# Side-chain edits in a minibinder against a Bacillota RNA-binding protein

The surface covered by the binder ran across several strands of its target, an RNA-binding protein from Bacillota, and extended onto neighbouring loops and a helix. It offered tyrosine rings, aliphatic side chains, exposed backbone and charges of both signs.

Target sequence: MQAPVEIGRVVKSKSGRDKDRFLVVYSYDGGNYVYLVDGALRKVASPKKKKLMHIEPTGCRLDRLVQKLRDHETIMDAEVRKALAAAGFGKDTKPANKEG

Starting sequence of the 80-residue binder: MTEDEQVERLIEQLSPADRAIFEAMPPEDQREYRRALRGDLRNPDFAALDPVLKASVAGTALRARREARERRRRGRRRRQ

Folding the sequences together gives this model.
Amino acid sequence: MQAPVEIGRVVKSKSGRDKDRFLVVYSYDGGNYVYLVDGALRKVASPKKKKLMHIEPTGCRLDRLVQKLRDHETIMDAEVRKALAAAGFGKDTKPANKEG
Amino acid sequence: MTEDEQVERLIEQLSPADRAIFEAMPPEDQREYRRALRGDLRNPDFAALDPVLKASVAGTALRARREARERRRRGRRRRQ
């Protein structure tokens, strides 16, 4: 069962400079594209546009990022990097803390 | 409500800053952005977003499109 490709979803890139990296769905661009950030190669100020066929969604959604987008709060590159790492998708992975 | 009406409502719900970016765009870029929003309305994952989040996400796409367009224009000018 495939997880949906929704805002805040962690996805794996299947192509390009960021192949095999994990990124976060940050926005949409029509029916076939998303914008992705990881706070490192694909910074928040310059998200990467990718076709849906070039990404693979994971079961993880970064709900804090989604809430910040709703509240129009500034999202920093370091926050994105830390959130991915905490969820187990960073280069230096640490156990995720999923307390509500 | 028609898709065109829904697109116009999304644009009306953009933040004041994002709305100003849209209004300053050339007509061609405005048409392309509207077309993208129409595609987004047909995307179930976008359609499920609440109105506040839709506006935030639409504004992000607007800014990304403007940035990409400016990069292409700068590249073209360097060749002249």

Binding was never measured; all structures and outcomes were computational predictions.

In the starting model, binder helix 5 reached from target L69 and R70, across the strand bearing Y26 to D29, to target S46. Binder helices 3 and 4 gathered around target Y28. Each variant was made from, and compared with, the parent sequence, meaning the best design at that point. Edits were carried forward only where stated.

## 1. D45F

D45F replaced a helix 4 aspartate that lay against target V5, E6 and Y28. The predicted consequence was greatly weakened binding. No reliable pose emerged, perhaps because the rigid ring was hard to accommodate beside target Y28.

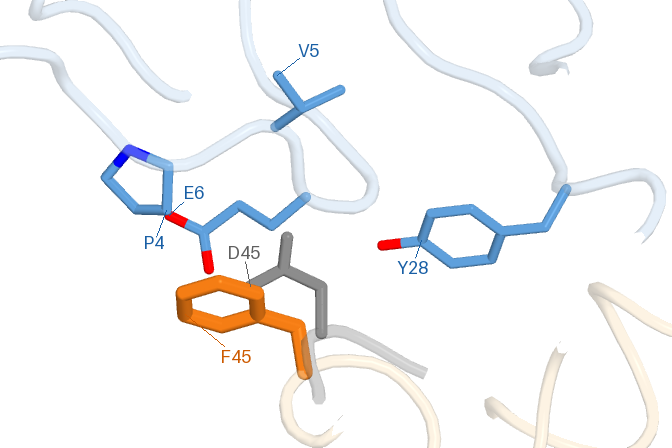
D45F overlaid on the parent pose near target P4, V5, E6 and Y28, with the old side chain gray, the new one orange and target residues blue. In every panel, a dashed line is a polar contact in that particular model; the text follows the consensus of the predictions, so the two can differ.

## 2. D45M

D45M put methionine at the same site beside target V5, E6 and Y28. Computed affinity worsened sharply. The binder could not be placed with confidence, suggesting that flexibility did not make a nonpolar replacement acceptable.

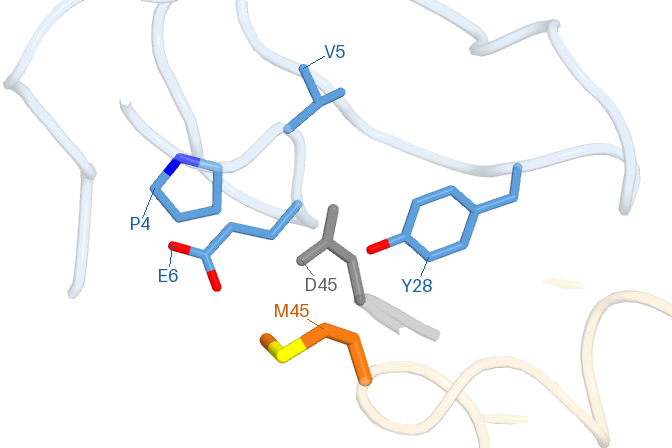
D45M with target P4, V5, E6 and Y28.

## 3. D45W

D45W substituted tryptophan for the aspartate touching target V5, E6 and Y28. The variant was flagged as probably far looser than the parent sequence. Its pose was uncertain, and added bulk or lost polarity could have been responsible.

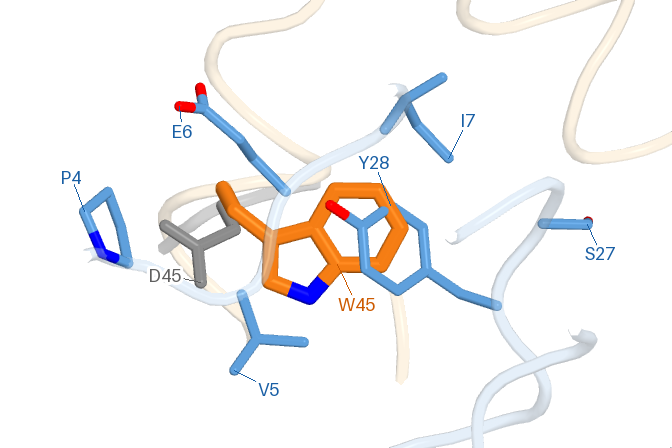
D45W overlaid on the parent pose near target V5, E6, I7 and Y28.

## 4. T60N

T60N altered a helix 5 threonine resting on target Y26 and S27. After this edit, the binder showed a large predicted gain in affinity, and T60N entered the parent sequence. N60 lay against target Y26 and hydrogen-bonded to both its backbone and its side chain, while binder A61 gained a backbone hydrogen bond to target S27. The amide, both donor and acceptor, probably reached partners that threonine could not.

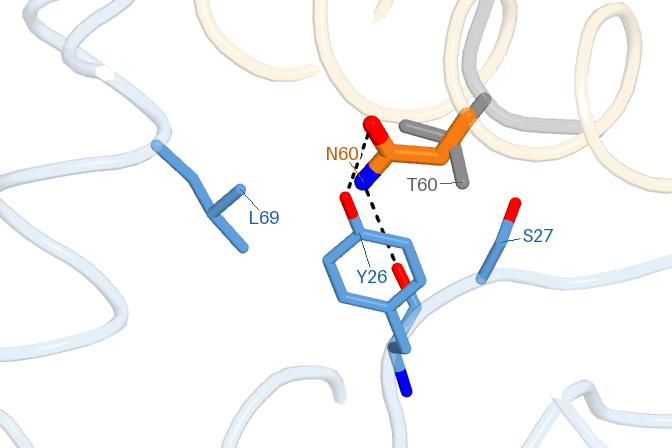
T60N with target Y26, S27 and L69.

## 5. L53K

L53K introduced a charge where a helix 5 leucine met target L69 and R70. In terms of binding, it presumably made the binder far inferior to the parent sequence. No dependable complex was obtained. Lysine plausibly disrupted nonpolar packing while bringing positive charge near target R70.

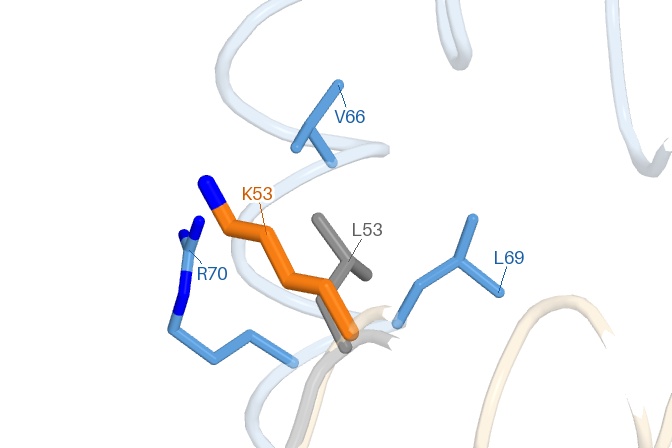
L53K overlaid on the parent pose near target V66, L69 and R70.

## 6. V57I and E67D

V57I enlarged a valine touching target I7, S27 and Y28, while E67D shortened a glutamate touching target S46. The modelled consequence was much weaker binding. I57 kept its backbone hydrogen bond to target S27 but lost target Y28, and D67 only grazed target A45. Binder D45 also left target Y28, and hydrogen bonds from binder D40 to target G31 and binder N60 to the target Y26 side chain disappeared. Isoleucine may have shifted helix 5, although neither edit was tested alone.

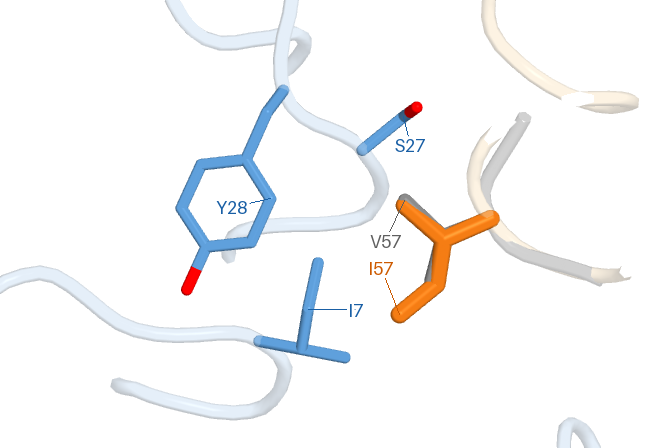
V57I with target I7, S27 and Y28.

## 7. D45R

D45R reversed the charge of an aspartate that now leaned on target Y28 alone. Predicted affinity fell steeply. The model gave no trustworthy pose; arginine, although polar, may have been too long or unsuitably charged.

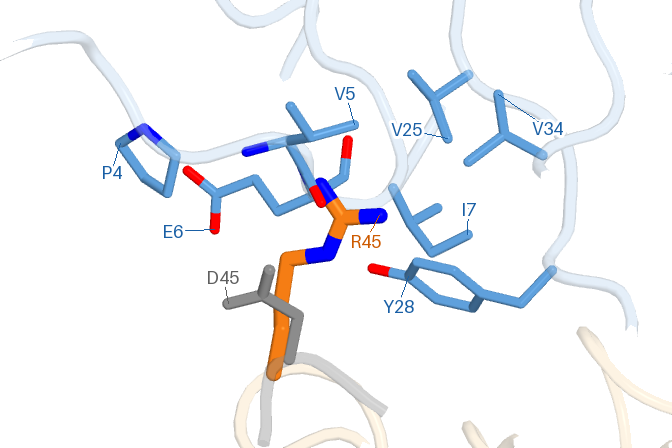
D45R overlaid on the parent pose near target V5, E6, I7 and Y28.

## 8. E67N

E67N replaced the helix 5 glutamate beside target S46. Binding was probably indistinguishable from that of the parent sequence, which was retained. N67 hydrogen-bonded to the backbone of target A45, apparently trading one loop contact for another of similar value.

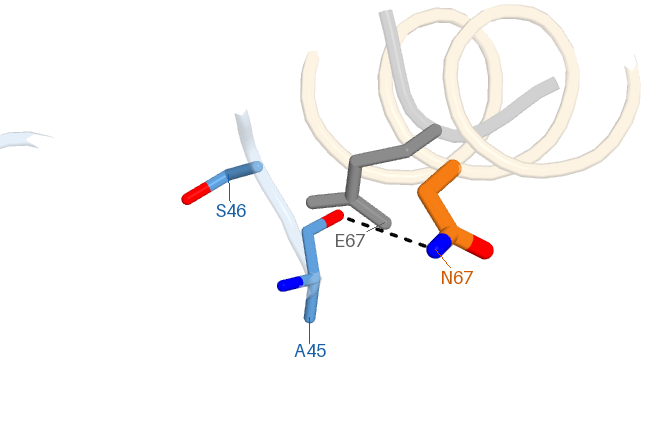
E67N with target A45 and S46.

## 9. L53W

L53W placed tryptophan where leucine contacted target L69 and R70. After the edit, the binder was expected to lose much of its affinity. Its placement was unreliable, possibly because the indole was too large to sit against the target helix.

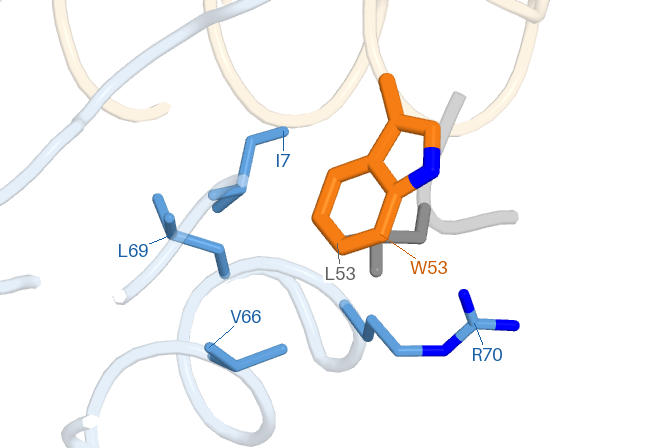
L53W with target I7, V66, L69 and R70.

## 10. A61Q

A61Q extended a helix 5 alanine whose backbone hydrogen-bonded to target S27. As a binder, the variant was presumably much inferior to the parent sequence. No convincing pose was found. The added amide may have been partly buried without suitable partners.

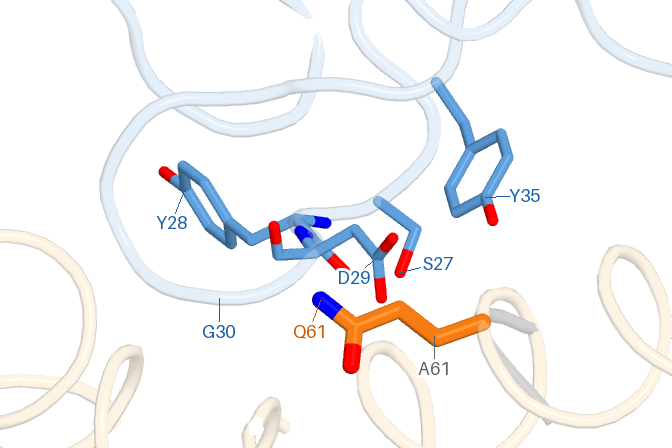
A61Q overlaid on the parent pose near target S27, Y28, D29 and Y35.

## 11. D50Q

D50Q neutralised a loop aspartate that formed a salt bridge with target R70. The computed consequence was severely weakened binding. The complex was poorly defined, suggesting that the charge pair had helped anchor this end of the interface.

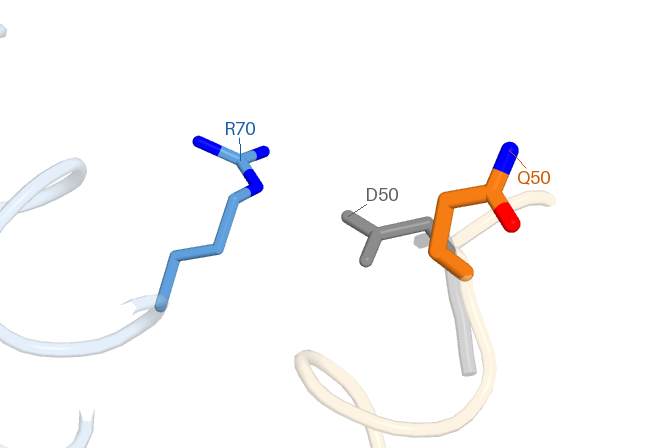
D50Q overlaid on the parent pose near target R70.

## 12. A64P

A64P changed a helix 5 alanine nestled against target Y35 and P47. Modelled affinity worsened greatly. No secure pose remained. Proline lacks the backbone hydrogen needed for helical bonding and probably distorted the main contact helix.

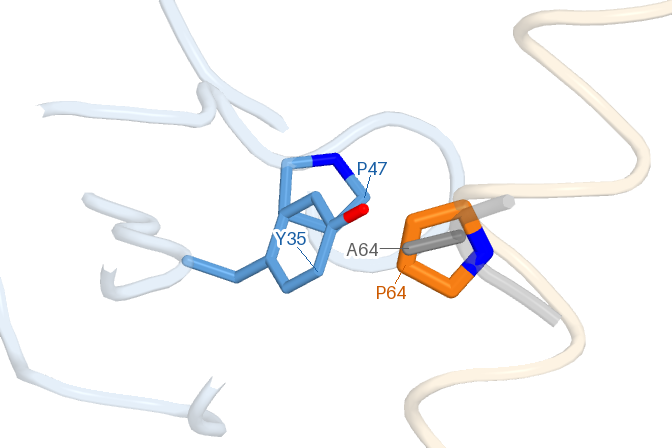
A64P overlaid on the parent pose near target Y35 and P47.

## 13. L53F

L53F exchanged the leucine against target L69 and R70 for phenylalanine. The prediction marked it as probably much looser than the parent sequence. Its position on the target was unresolved. Together with the lysine and tryptophan variants, this suggested that leucine's shape mattered as well as its hydrophobicity.

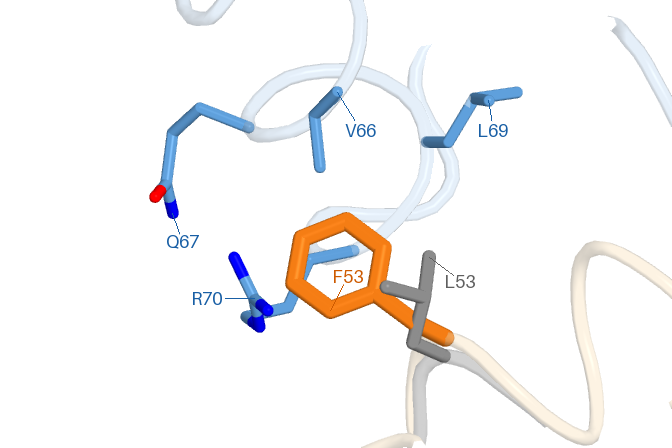
L53F overlaid on the parent pose near target V66, Q67, L69 and R70.

## 14. G39N and L53F

G39N changed a helix 3 glycine that brushed target G30 and G31, and L53F again replaced the leucine on target L69 and R70. After both edits, the binder showed a large predicted loss in affinity. No credible pose resulted. Since L53F alone had done likewise, little could be inferred about G39N.

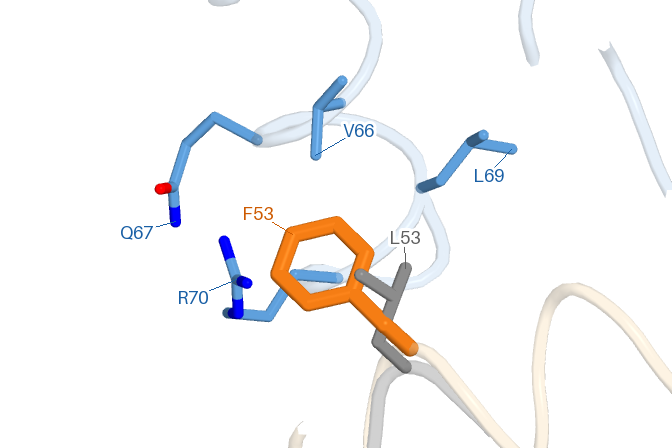
L53F in the double variant, overlaid on the parent pose near target V66, Q67, L69 and R70.

## 15. A48S and A61M

A48S altered a helix 4 alanine without persistent target contact, and A61M replaced the alanine whose backbone bonded to target S27. The pair presumably made binding superior, and both edits joined the parent sequence. S48 still had no stable partner, whereas M61 kept the backbone bond and added packing against target D29. Methionine may have filled space that suited a nonpolar chain better than glutamine's amide, although its contribution was not isolated.

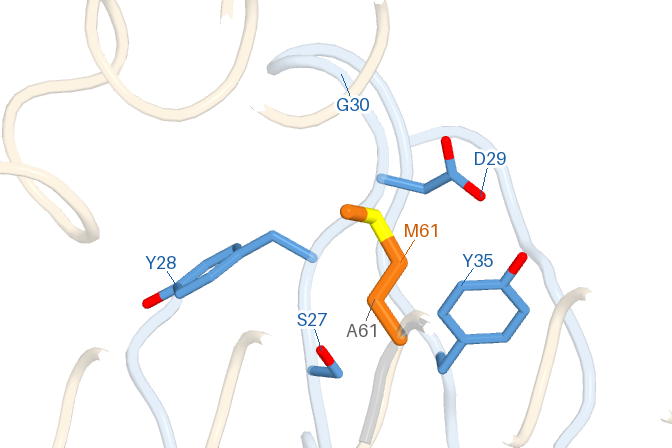
A61M with target S27, Y28, D29, G30 and Y35.

## 16. D45Q

D45Q put glutamine in place of the aspartate resting on target Y28. Predicted affinity improved, and the edit was carried forward. Q45 touched the same tyrosine, so contacts did not explain the gain. A modest, neutral amide may have removed negative charge near target E6 while keeping polarity that phenylalanine, methionine and tryptophan largely lacked, without arginine's length and charge. Those four had, however, been tried in earlier parent sequences.

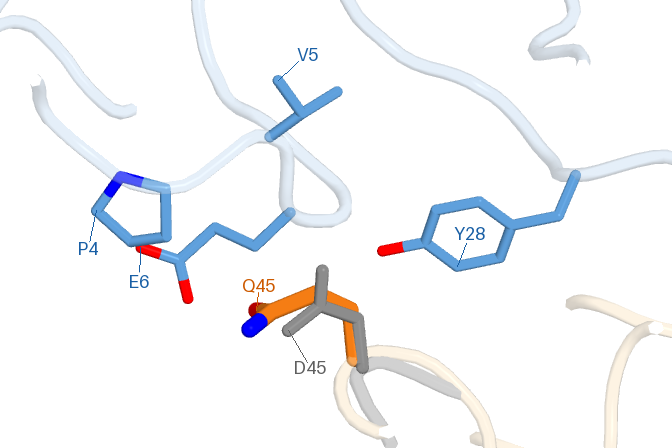
D45Q with target P4, V5, E6 and Y28.

## 17. F46H

F46H replaced the helix 4 phenylalanine lying against target Y28. The expected consequence was far weaker binding. The binder had no well-defined placement; the smaller, more polar ring probably could not reproduce the aromatic packing.

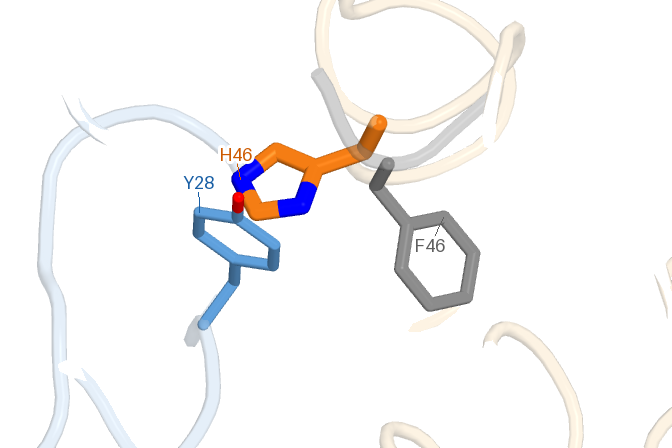
F46H overlaid on the parent pose near target Y28.

## 18. R65A

R65A truncated a helix 5 arginine that formed a salt bridge with target D29 and lay near the like-charged target K49. Computed affinity dropped sharply. No pose could be trusted, and losing the bridge presumably outweighed any relief of repulsion.

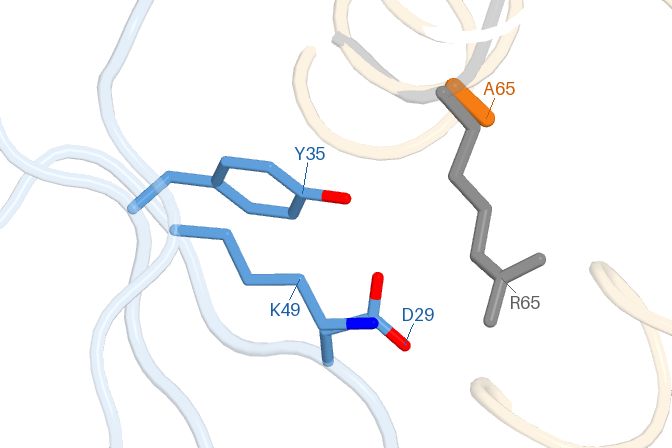
R65A overlaid on the parent pose near target D29, Y35 and K49.

## 19. L49H and V57S

L49H changed a loop leucine that scarcely reached target I7, and V57S replaced the valine on target I7, S27 and Y28. The variant was flagged as probably looser than the parent sequence. H49 contacted target E6, I7 and Y28, while S57 touched target I7 and S27 and hydrogen-bonded to the target Y28 backbone. Binder D40 and Q45 gained packing, but binder L53 moved from target L69 to V66, and binder M61 lost its bond to target S27. The new contacts may have come at the cost of seating helix 5 less well, although the edits' effects could not be separated.

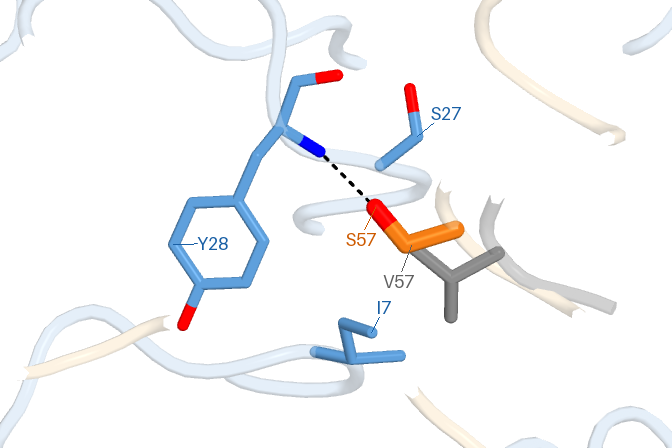
V57S with target I7, S27 and Y28.

## The final design and the target's preferences

The best design carried D45Q, A48S, T60N and A61M, and was predicted to bind far better than the starting design.

Final sequence: MTEDEQVERLIEQLSPADRAIFEAMPPEDQREYRRALRGDLRNPQFASLDPVLKASVAGNMLRARREARERRRRGRRRRQ

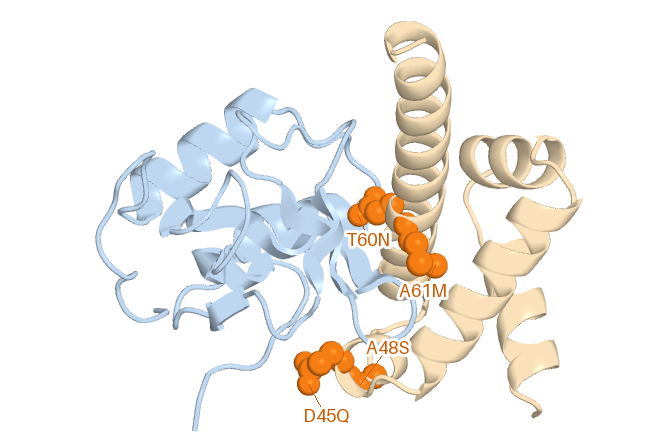
The final complex, with the target pale blue, the binder pale orange and side chains that differ from the start as orange spheres.

The predictions favored an unbroken binder helix along the target strand from Y26 to D29. The clearest gain came from asparagine at binder position 60, hydrogen-bonding to target Y26. On the same helix, they favored valine at 57, alanine at 64 and methionine at 61, the last tested only alongside S48. Around target Y28, they favored phenylalanine at binder position 46 and a neutral amide at 45. Leucine at binder position 53 suited the target helix, and salt bridges from binder D50 to target R70 and binder R65 to target D29 flanked the central contacts. Binder position 67 accepted either glutamate or asparagine.

The predictions disfavored removing either salt bridge, and also aromatic residues, methionine or arginine at binder position 45, histidine at 46, lysine or aromatic rings at 53, glutamine at 61 and proline at 64. Replacing binder V57 also appeared unfavorable, although that evidence came only from paired edits.